# Designing a minibinder against a bacterial DUF985 protein

The site on this bacterial DUF985 domain-containing protein poses a problem of mixed chemistry. Exposed aromatic and aliphatic side chains lie among charges and free backbone groups, so a binder has to cover greasy surface while replacing the hydrogen bonds that polar atoms make with water.

The target sequence: MTKLAWTRVDSRFDLPNRGTERVFEVKDAAYWIKKLGLSVHPEGGYFVQTFKSAEMIQGAGLPDRYGGPRAFASFIYYLLESNDFSCLHRLKSDEVWHYYAGSSLTLFIIDERGNLLQKKLGNDPEKGQSFQVFIRHGHWFGAIVDDSGSFTLAGCTVAPGFEYEDFKLGNRRELVELFPEHRFIIERLTR

The starting minibinder, 64 residues long: MTSEERDEEEFQELANRLARRNLARNGGRVTAEQARAYFRLVLPDPGGASIRERIAEARRLLAQ

In silico complex, binder last:
Amino acid sequence: MTKLAWTRVDSRFDLPNRGTERVFEVKDAAYWIKKLGLSVHPEGGYFVQTFKSAEMIQGAGLPDRYGGPRAFASFIYYLLESNDFSCLHRLKSDEVWHYYAGSSLTLFIIDERGNLLQKKLGNDPEKGQSFQVFIRHGHWFGAIVDDSGSFTLAGCTVAPGFEYEDFKLGNRRELVELFPEHRFIIERLTR
Amino acid sequence: MTSEERDEEEFQELANRLARRNLARNGGRVTAEQARAYFRLVLPDPGGASIRERIAEARRLLAQ
């Protein structure tokens, strides 16, 4: 949780507040959870759906991995606090993460070859952070907030749209058996 | 606060209580059936259940 006090240079020739130099009270995780109406997510963190297409793609128009129709896309807000983590999970659809506020966040991704990738979501490209991070369908992924005592607010777009049947939460034992070389990160990102 | 805002706040409180209860009963995990029911509540389809119907369903699940 971070709060910054606004500091003013004071003298007989006081400098005006120029807006961009003001130190505002930083909104914390609890503010966003209440303001956006976020609910607990089974993988960890909080979320709310902000959009799901009303139009459907029928099974004949979808890759064979889908067992029925899917909406064109769905979109959520997602918030993760530094005292929690996003458990390793997998989707049948592609997902894009969009940074909105707070600390940068590290996504850990195990691809189809078993390679561990790390990608940083955040607002500082000089620190190797990206505003958007792509997760390909079928990859296992989880996340940790980078700054202690902090949080990350993100958006997540899933296309085709999310259905529960597309989501699989990682089981620690199964994942260690599949990727024994990544045991330590798997144990950290599973419950 | 409007009636709609009261309903949304009530739904959020019930949904979070349900999620936490399910996790507490299962040692920090949820069953597949609990997850499906919960996602149905918090990820509504367009034109699906109203907020008041979802409040009623959350209450029914909590009573189990």

All structures and outcomes here are computed predictions, untested by experiment.

The binder's first helix meets the target around Val40, its second faces target Phe47 and Tyr164, and the following loop reaches target Gln49 and Lys52. Each mutant is compared with the parent sequence, the best design so far, and its edits carry forward only if it improves on that parent.

## Val42→Asn

With Val42→Asn, in the second helix, the modelled interface deteriorates sharply. Valine rests against target Phe47, whereas the mutant cannot be placed reliably. A polar amide probably makes a poor cover for that ring.

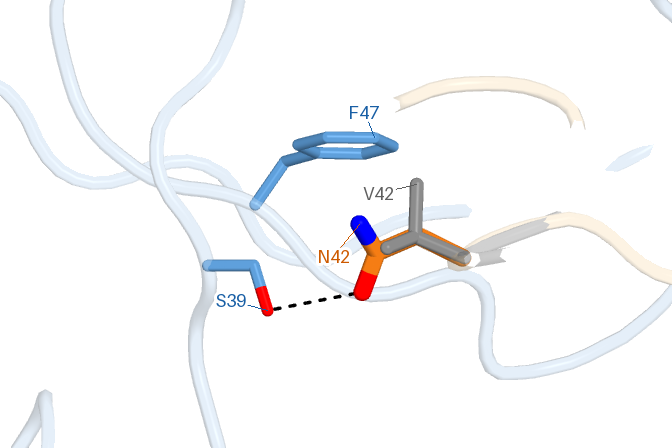
Val42→Asn beside target Ser39 and Phe47, with the old side chain gray, the new one orange and target residues blue. Throughout, dashed lines are the polar contacts of just the one model drawn; only those that persist from model to model count as bonds in the text.

## Ala35→Phe and Arg36→Phe

Combining Ala35→Phe and Arg36→Phe in the second helix makes the modelled interface deteriorate. Both positions still touch target Tyr164, and binder Phe35 also reaches target Pro42 and Phe167. More contact is no guarantee of a better fit, though neither edit can be blamed alone.

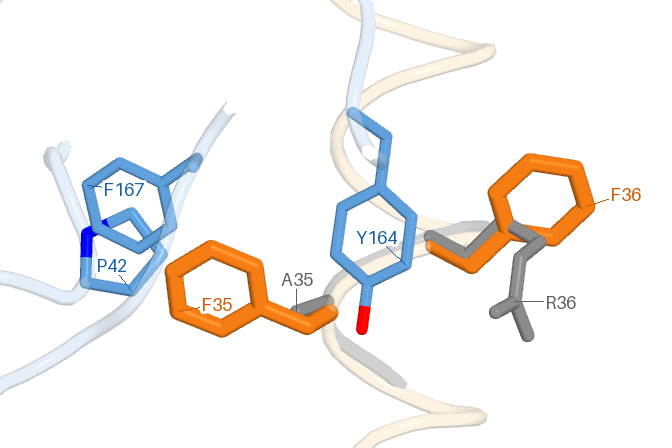
Ala35→Phe and Arg36→Phe with target Pro42, Tyr164 and Phe167.

## Pro46→Tyr

The modelled interface deteriorates with the loop edit Pro46→Tyr. Proline lies against target Lys52 and Ala54, while the mutant's placement is uncertain. Proline's rigid ring may hold the loop in a shape that tyrosine does not.

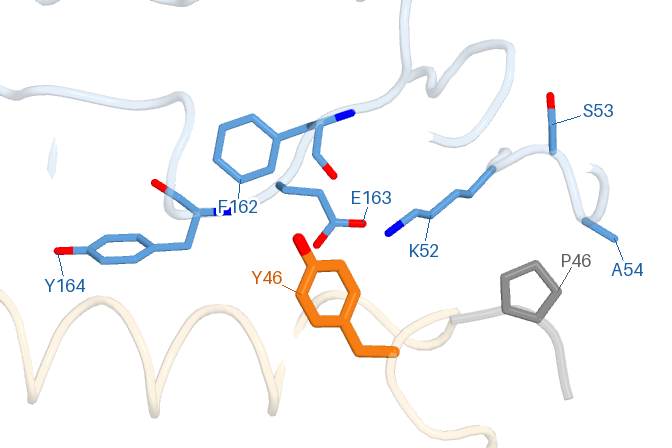
Pro46→Tyr laid onto the parent's pose, near target Lys52, Ala54 and Glu163.

## Arg36→Leu

Arg36→Leu improves the modelled interface and enters the parent sequence. Either side chain leans on target Tyr164. Leucine offers the ring hydrocarbon much as arginine's stem does, so the contacts do not explain the gain.

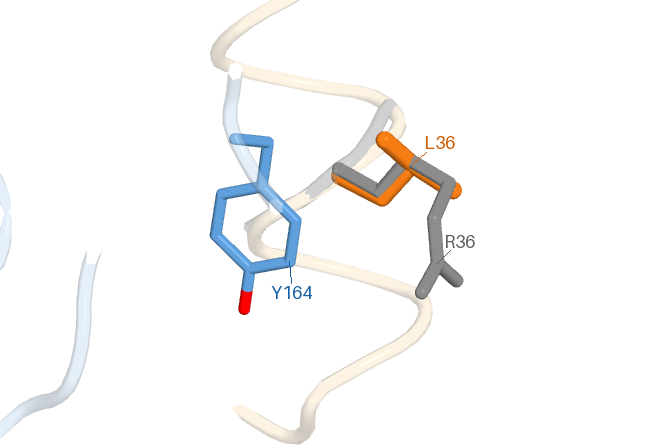
Arg36→Leu next to target Tyr164.

## Phe39→Ile

Phe39→Ile, in the second helix, causes a large deterioration of the modelled interface. The phenyl ring nestles among target His41, Pro42, Phe47 and Tyr164, and without it no convincing complex emerges. A shorter, branched side chain presumably cannot span this largely aromatic patch.

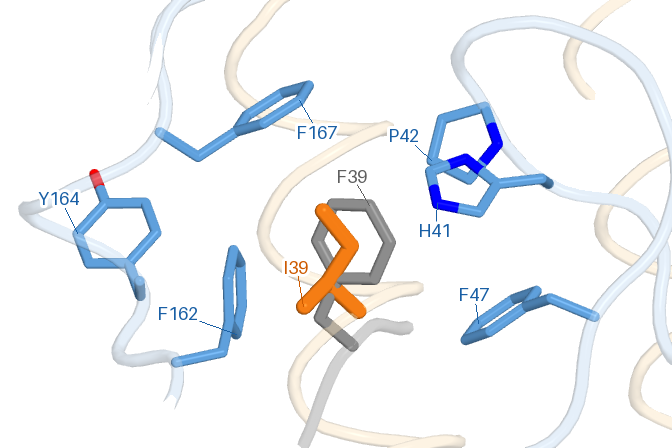
Phe39→Ile among target His41, Pro42, Phe47 and Tyr164.

## Asn16→Ser

After Asn16→Ser, in the first helix, the modelled interface deteriorates severely. Asparagine touches target Val40 and hydrogen-bonds to its backbone, while the mutant has no dependable position. Serine is probably too short to make that bond.

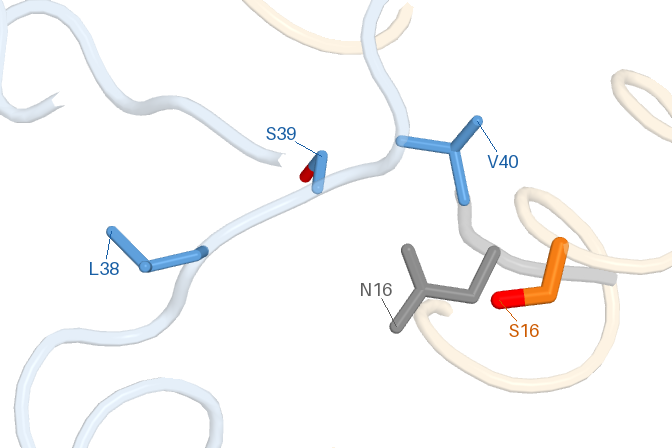
Asn16→Ser facing target Leu38, Ser39 and Val40.

## Val30→Met and Leu43→Ala

Two loop edits, Val30→Met and Leu43→Ala, together improve the modelled interface, and both are kept. Methionine touches target Pro42, as valine does. Alanine retains leucine's contact with target Gln49 but gives up Phe47 and Phe162. Less bulk might let neighbouring residues settle, but either edit could supply the gain.

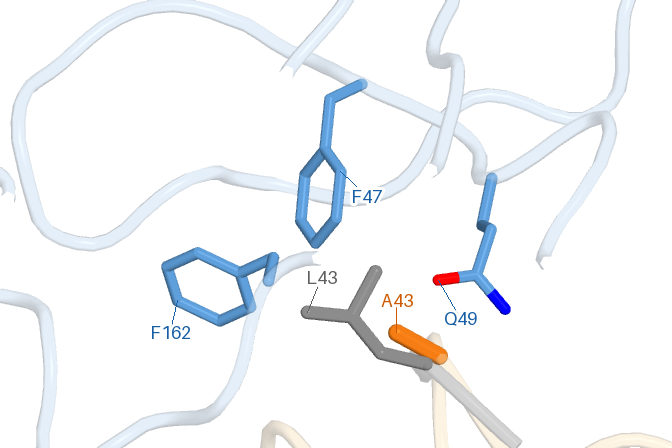
Leu43→Ala with target Phe47, Gln49 and Phe162.

## Asn16→Ser alongside Met30 and Ala43

In this new parent sequence, Asn16→Ser makes the modelled interface deteriorate. The bond to target Val40 goes, and serine finds no lasting partner. Binder Gln12 also loses its bonds to the backbone of target Ile33 and Leu38, and binder Arg20 its bond to target Tyr46. The asparagine seems to position the whole first helix.

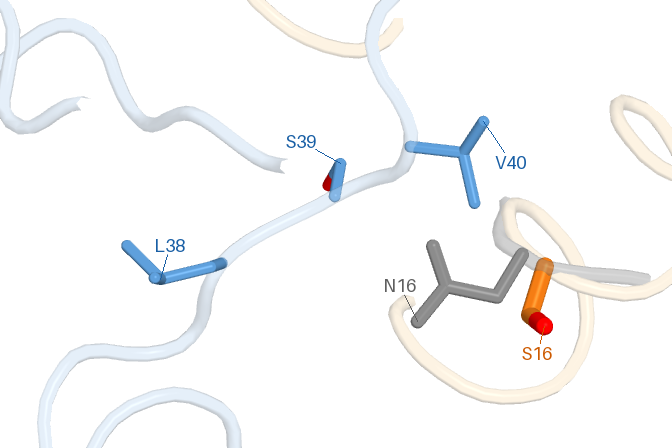
Asn16→Ser near target Leu38, Ser39 and Val40.

## Arg20→Gln and Leu36→Arg

Pairing Arg20→Gln with Leu36→Arg leaves the modelled interface about the same, so neither is kept. In the first helix, arginine touches target Val40 and hydrogen-bonds to Tyr46, and glutamine sustains neither contact. Position 36 stays against target Tyr164. The edits may both be neutral, or they may cancel.

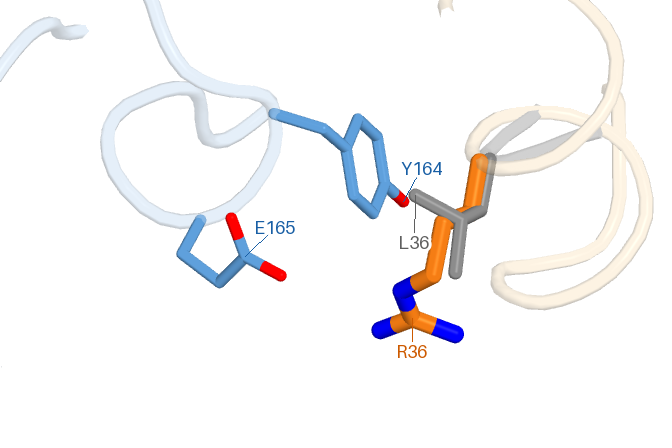
Leu36→Arg beside target Tyr164 and Glu165.

## Ala19→Ser

The modelled interface deteriorates greatly with Ala19→Ser, in the first helix. Serine still touches target Val40, but binder Gln12, Asn16 and Arg20 lose hydrogen bonds to target Ile33, Val40 and Tyr46, respectively. A hydroxyl in this close, nonpolar contact probably nudges the helix out of position.

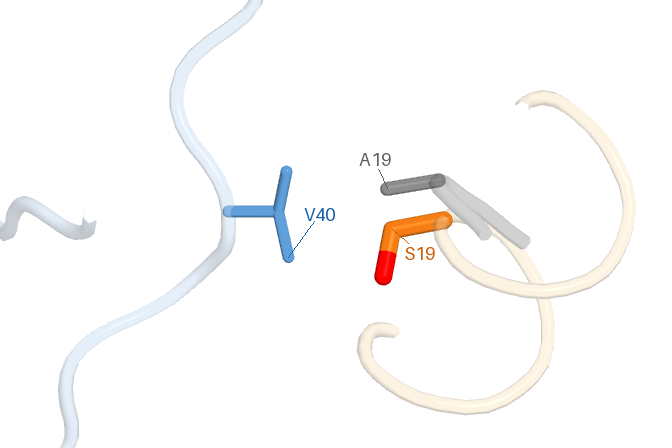
Ala19→Ser against target Val40.

## Leu36→Arg

On its own, Leu36→Arg improves the modelled interface, returning the original arginine to the parent sequence. Both residues touch target Tyr164, so contacts do not explain the reversal, although the preference may depend on the intervening edits at positions 30 and 43. The result also suggests that Arg20→Gln carries a cost that this edit masks when the two are paired.

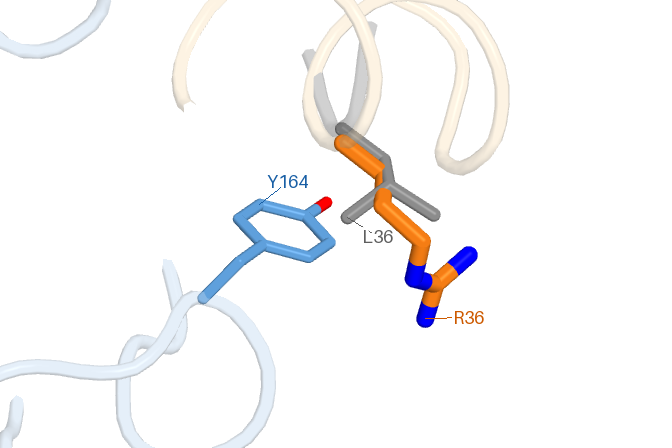
Leu36→Arg with target Tyr164.

## Ala19→Trp and Asp45→Asn

Ala19→Trp with Asp45→Asn brings a steep deterioration in the modelled interface. In the parent, alanine meets target Val40, and the loop aspartate forms a salt bridge with target Lys52 while lying near the like-charged Glu163. The mutant has no trustworthy pose. Tryptophan may crowd the helix, and the amide sacrifices attraction along with repulsion, but the effects cannot be separated.

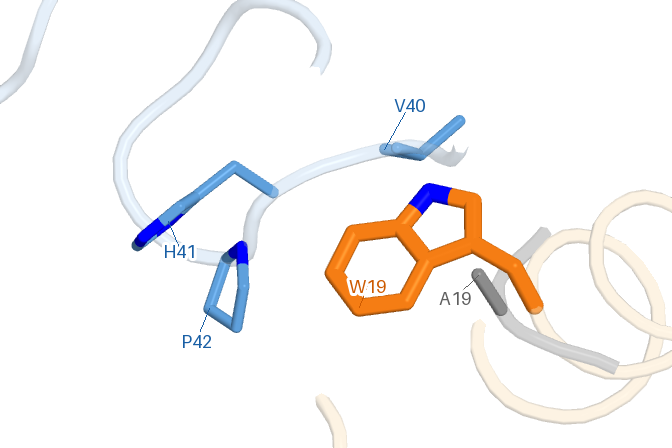
Ala19→Trp near target Val40, His41 and Pro42.

## Arg40→Ala

The modelled interface is essentially unchanged by Arg40→Ala, in the second helix, and the parent stands. Neither residue engages the target consistently, which probably explains the tolerance. Binder Phe39 picks up target Phe167 without evident benefit.

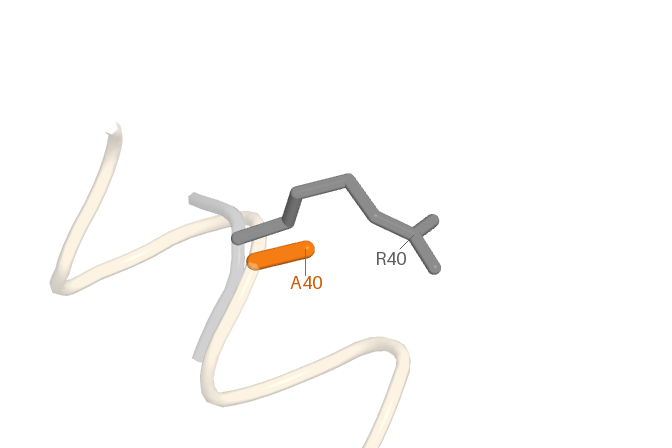
Arg40→Ala, with no target residue close enough to draw.

## Arg20→Val

Arg20→Val makes the modelled interface deteriorate sharply. Arginine hydrogen-bonds to target Tyr46, while valine makes no persistent contact. Glutamine also loses that bond, apparently at less cost, so valine's poor helix-forming tendency may add to the damage.

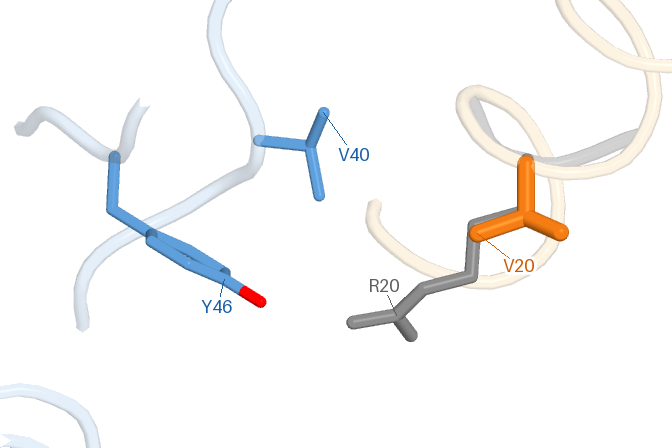
Arg20→Val with target Val40 and Tyr46.

## Leu23→Gly

A large deterioration of the modelled interface follows Leu23→Gly, in the first helix. Leucine only grazes target Val40, and losing so little hardly explains the result. Glycine may instead loosen the helix or the binder's own core.

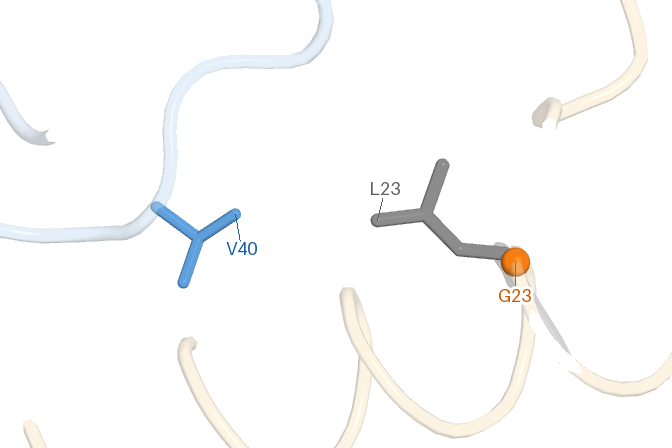
Leu23→Gly near target Val40.

## Leu23→Met

With Leu23→Met the modelled interface holds about level, and leucine stays. Methionine brushes target Val40 and Pro42, and binder Val42 gains contact with target Ser39. This fits a position that needs a substantial, helix-friendly side chain more than any particular contact.

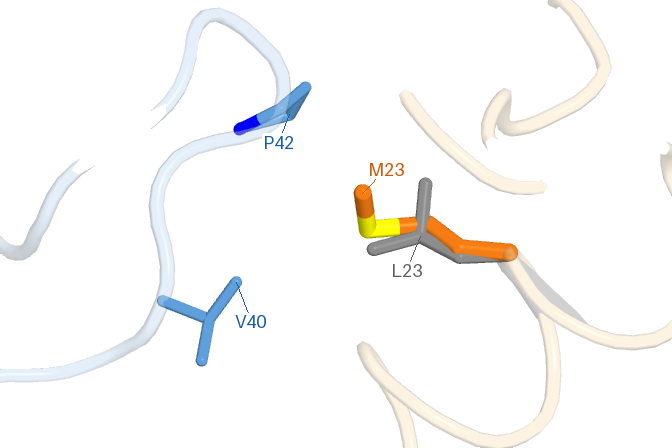
Leu23→Met near target Val40 and Pro42.

## Asn16→Ser and Ala43→Leu

When Asn16→Ser accompanies Ala43→Leu, the modelled interface deteriorates. Serine only skims target Leu38, Ser39 and Val40, without asparagine's backbone bond. Leucine keeps target Gln49 and regains Phe47 and Phe162, and binder Phe39 adds target Phe167. Since serine is harmful alone, this mutant does not establish whether alanine or leucine better suits position 43.

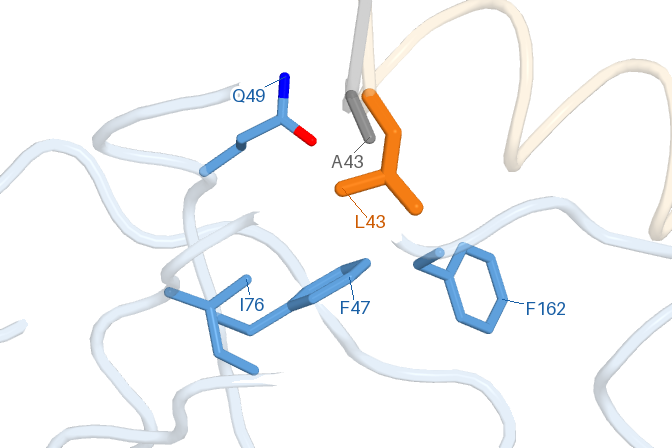
Ala43→Leu among target Phe47, Gln49, Ile76 and Phe162.

## The resulting design

The best sequence overall: MTSEERDEEEFQELANRLARRNLARNGGRMTAEQARAYFRLVAPDPGGASIRERIAEARRLLAQ

It differs from the start only by Val30→Met and Leu43→Ala, yet its modelled interface is greatly improved and is predicted with confidence.

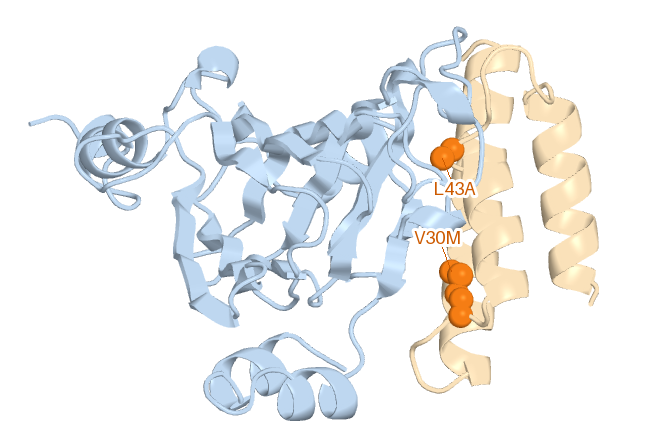
The final complex, with the target pale blue, the binder pale orange and the side chains from Val30→Met and Leu43→Ala as orange spheres.

## What this target wants

Along the first helix, the predictions favor polar side chains with enough reach: amides at binder positions 12 and 16 for the target's backbone, and Arg20 for target Tyr46. Between them, position 19 does best as a small, nonpolar alanine against target Val40, and leucine or methionine serves at 23.

On the aromatic patch, they favor binder Phe39 at the centre, Val42 against target Phe47, and Ala35 and Arg36 beside target Tyr164, though the choice at 36 appears to depend on context. Binder Tyr38 bonds to the backbone of target Val40, but like Gln12 it is never varied. In the loops, Met30 and Ala43 are favored as a pair, with Asp45 and Pro46 retained near target Lys52.

The predictions argue against shortening binder Asn16, enlarging Ala19, or placing valine at 20, glycine at 23, isoleucine at 39 or asparagine at 42. Nor do they reward extra aromatic bulk in any mutant tried.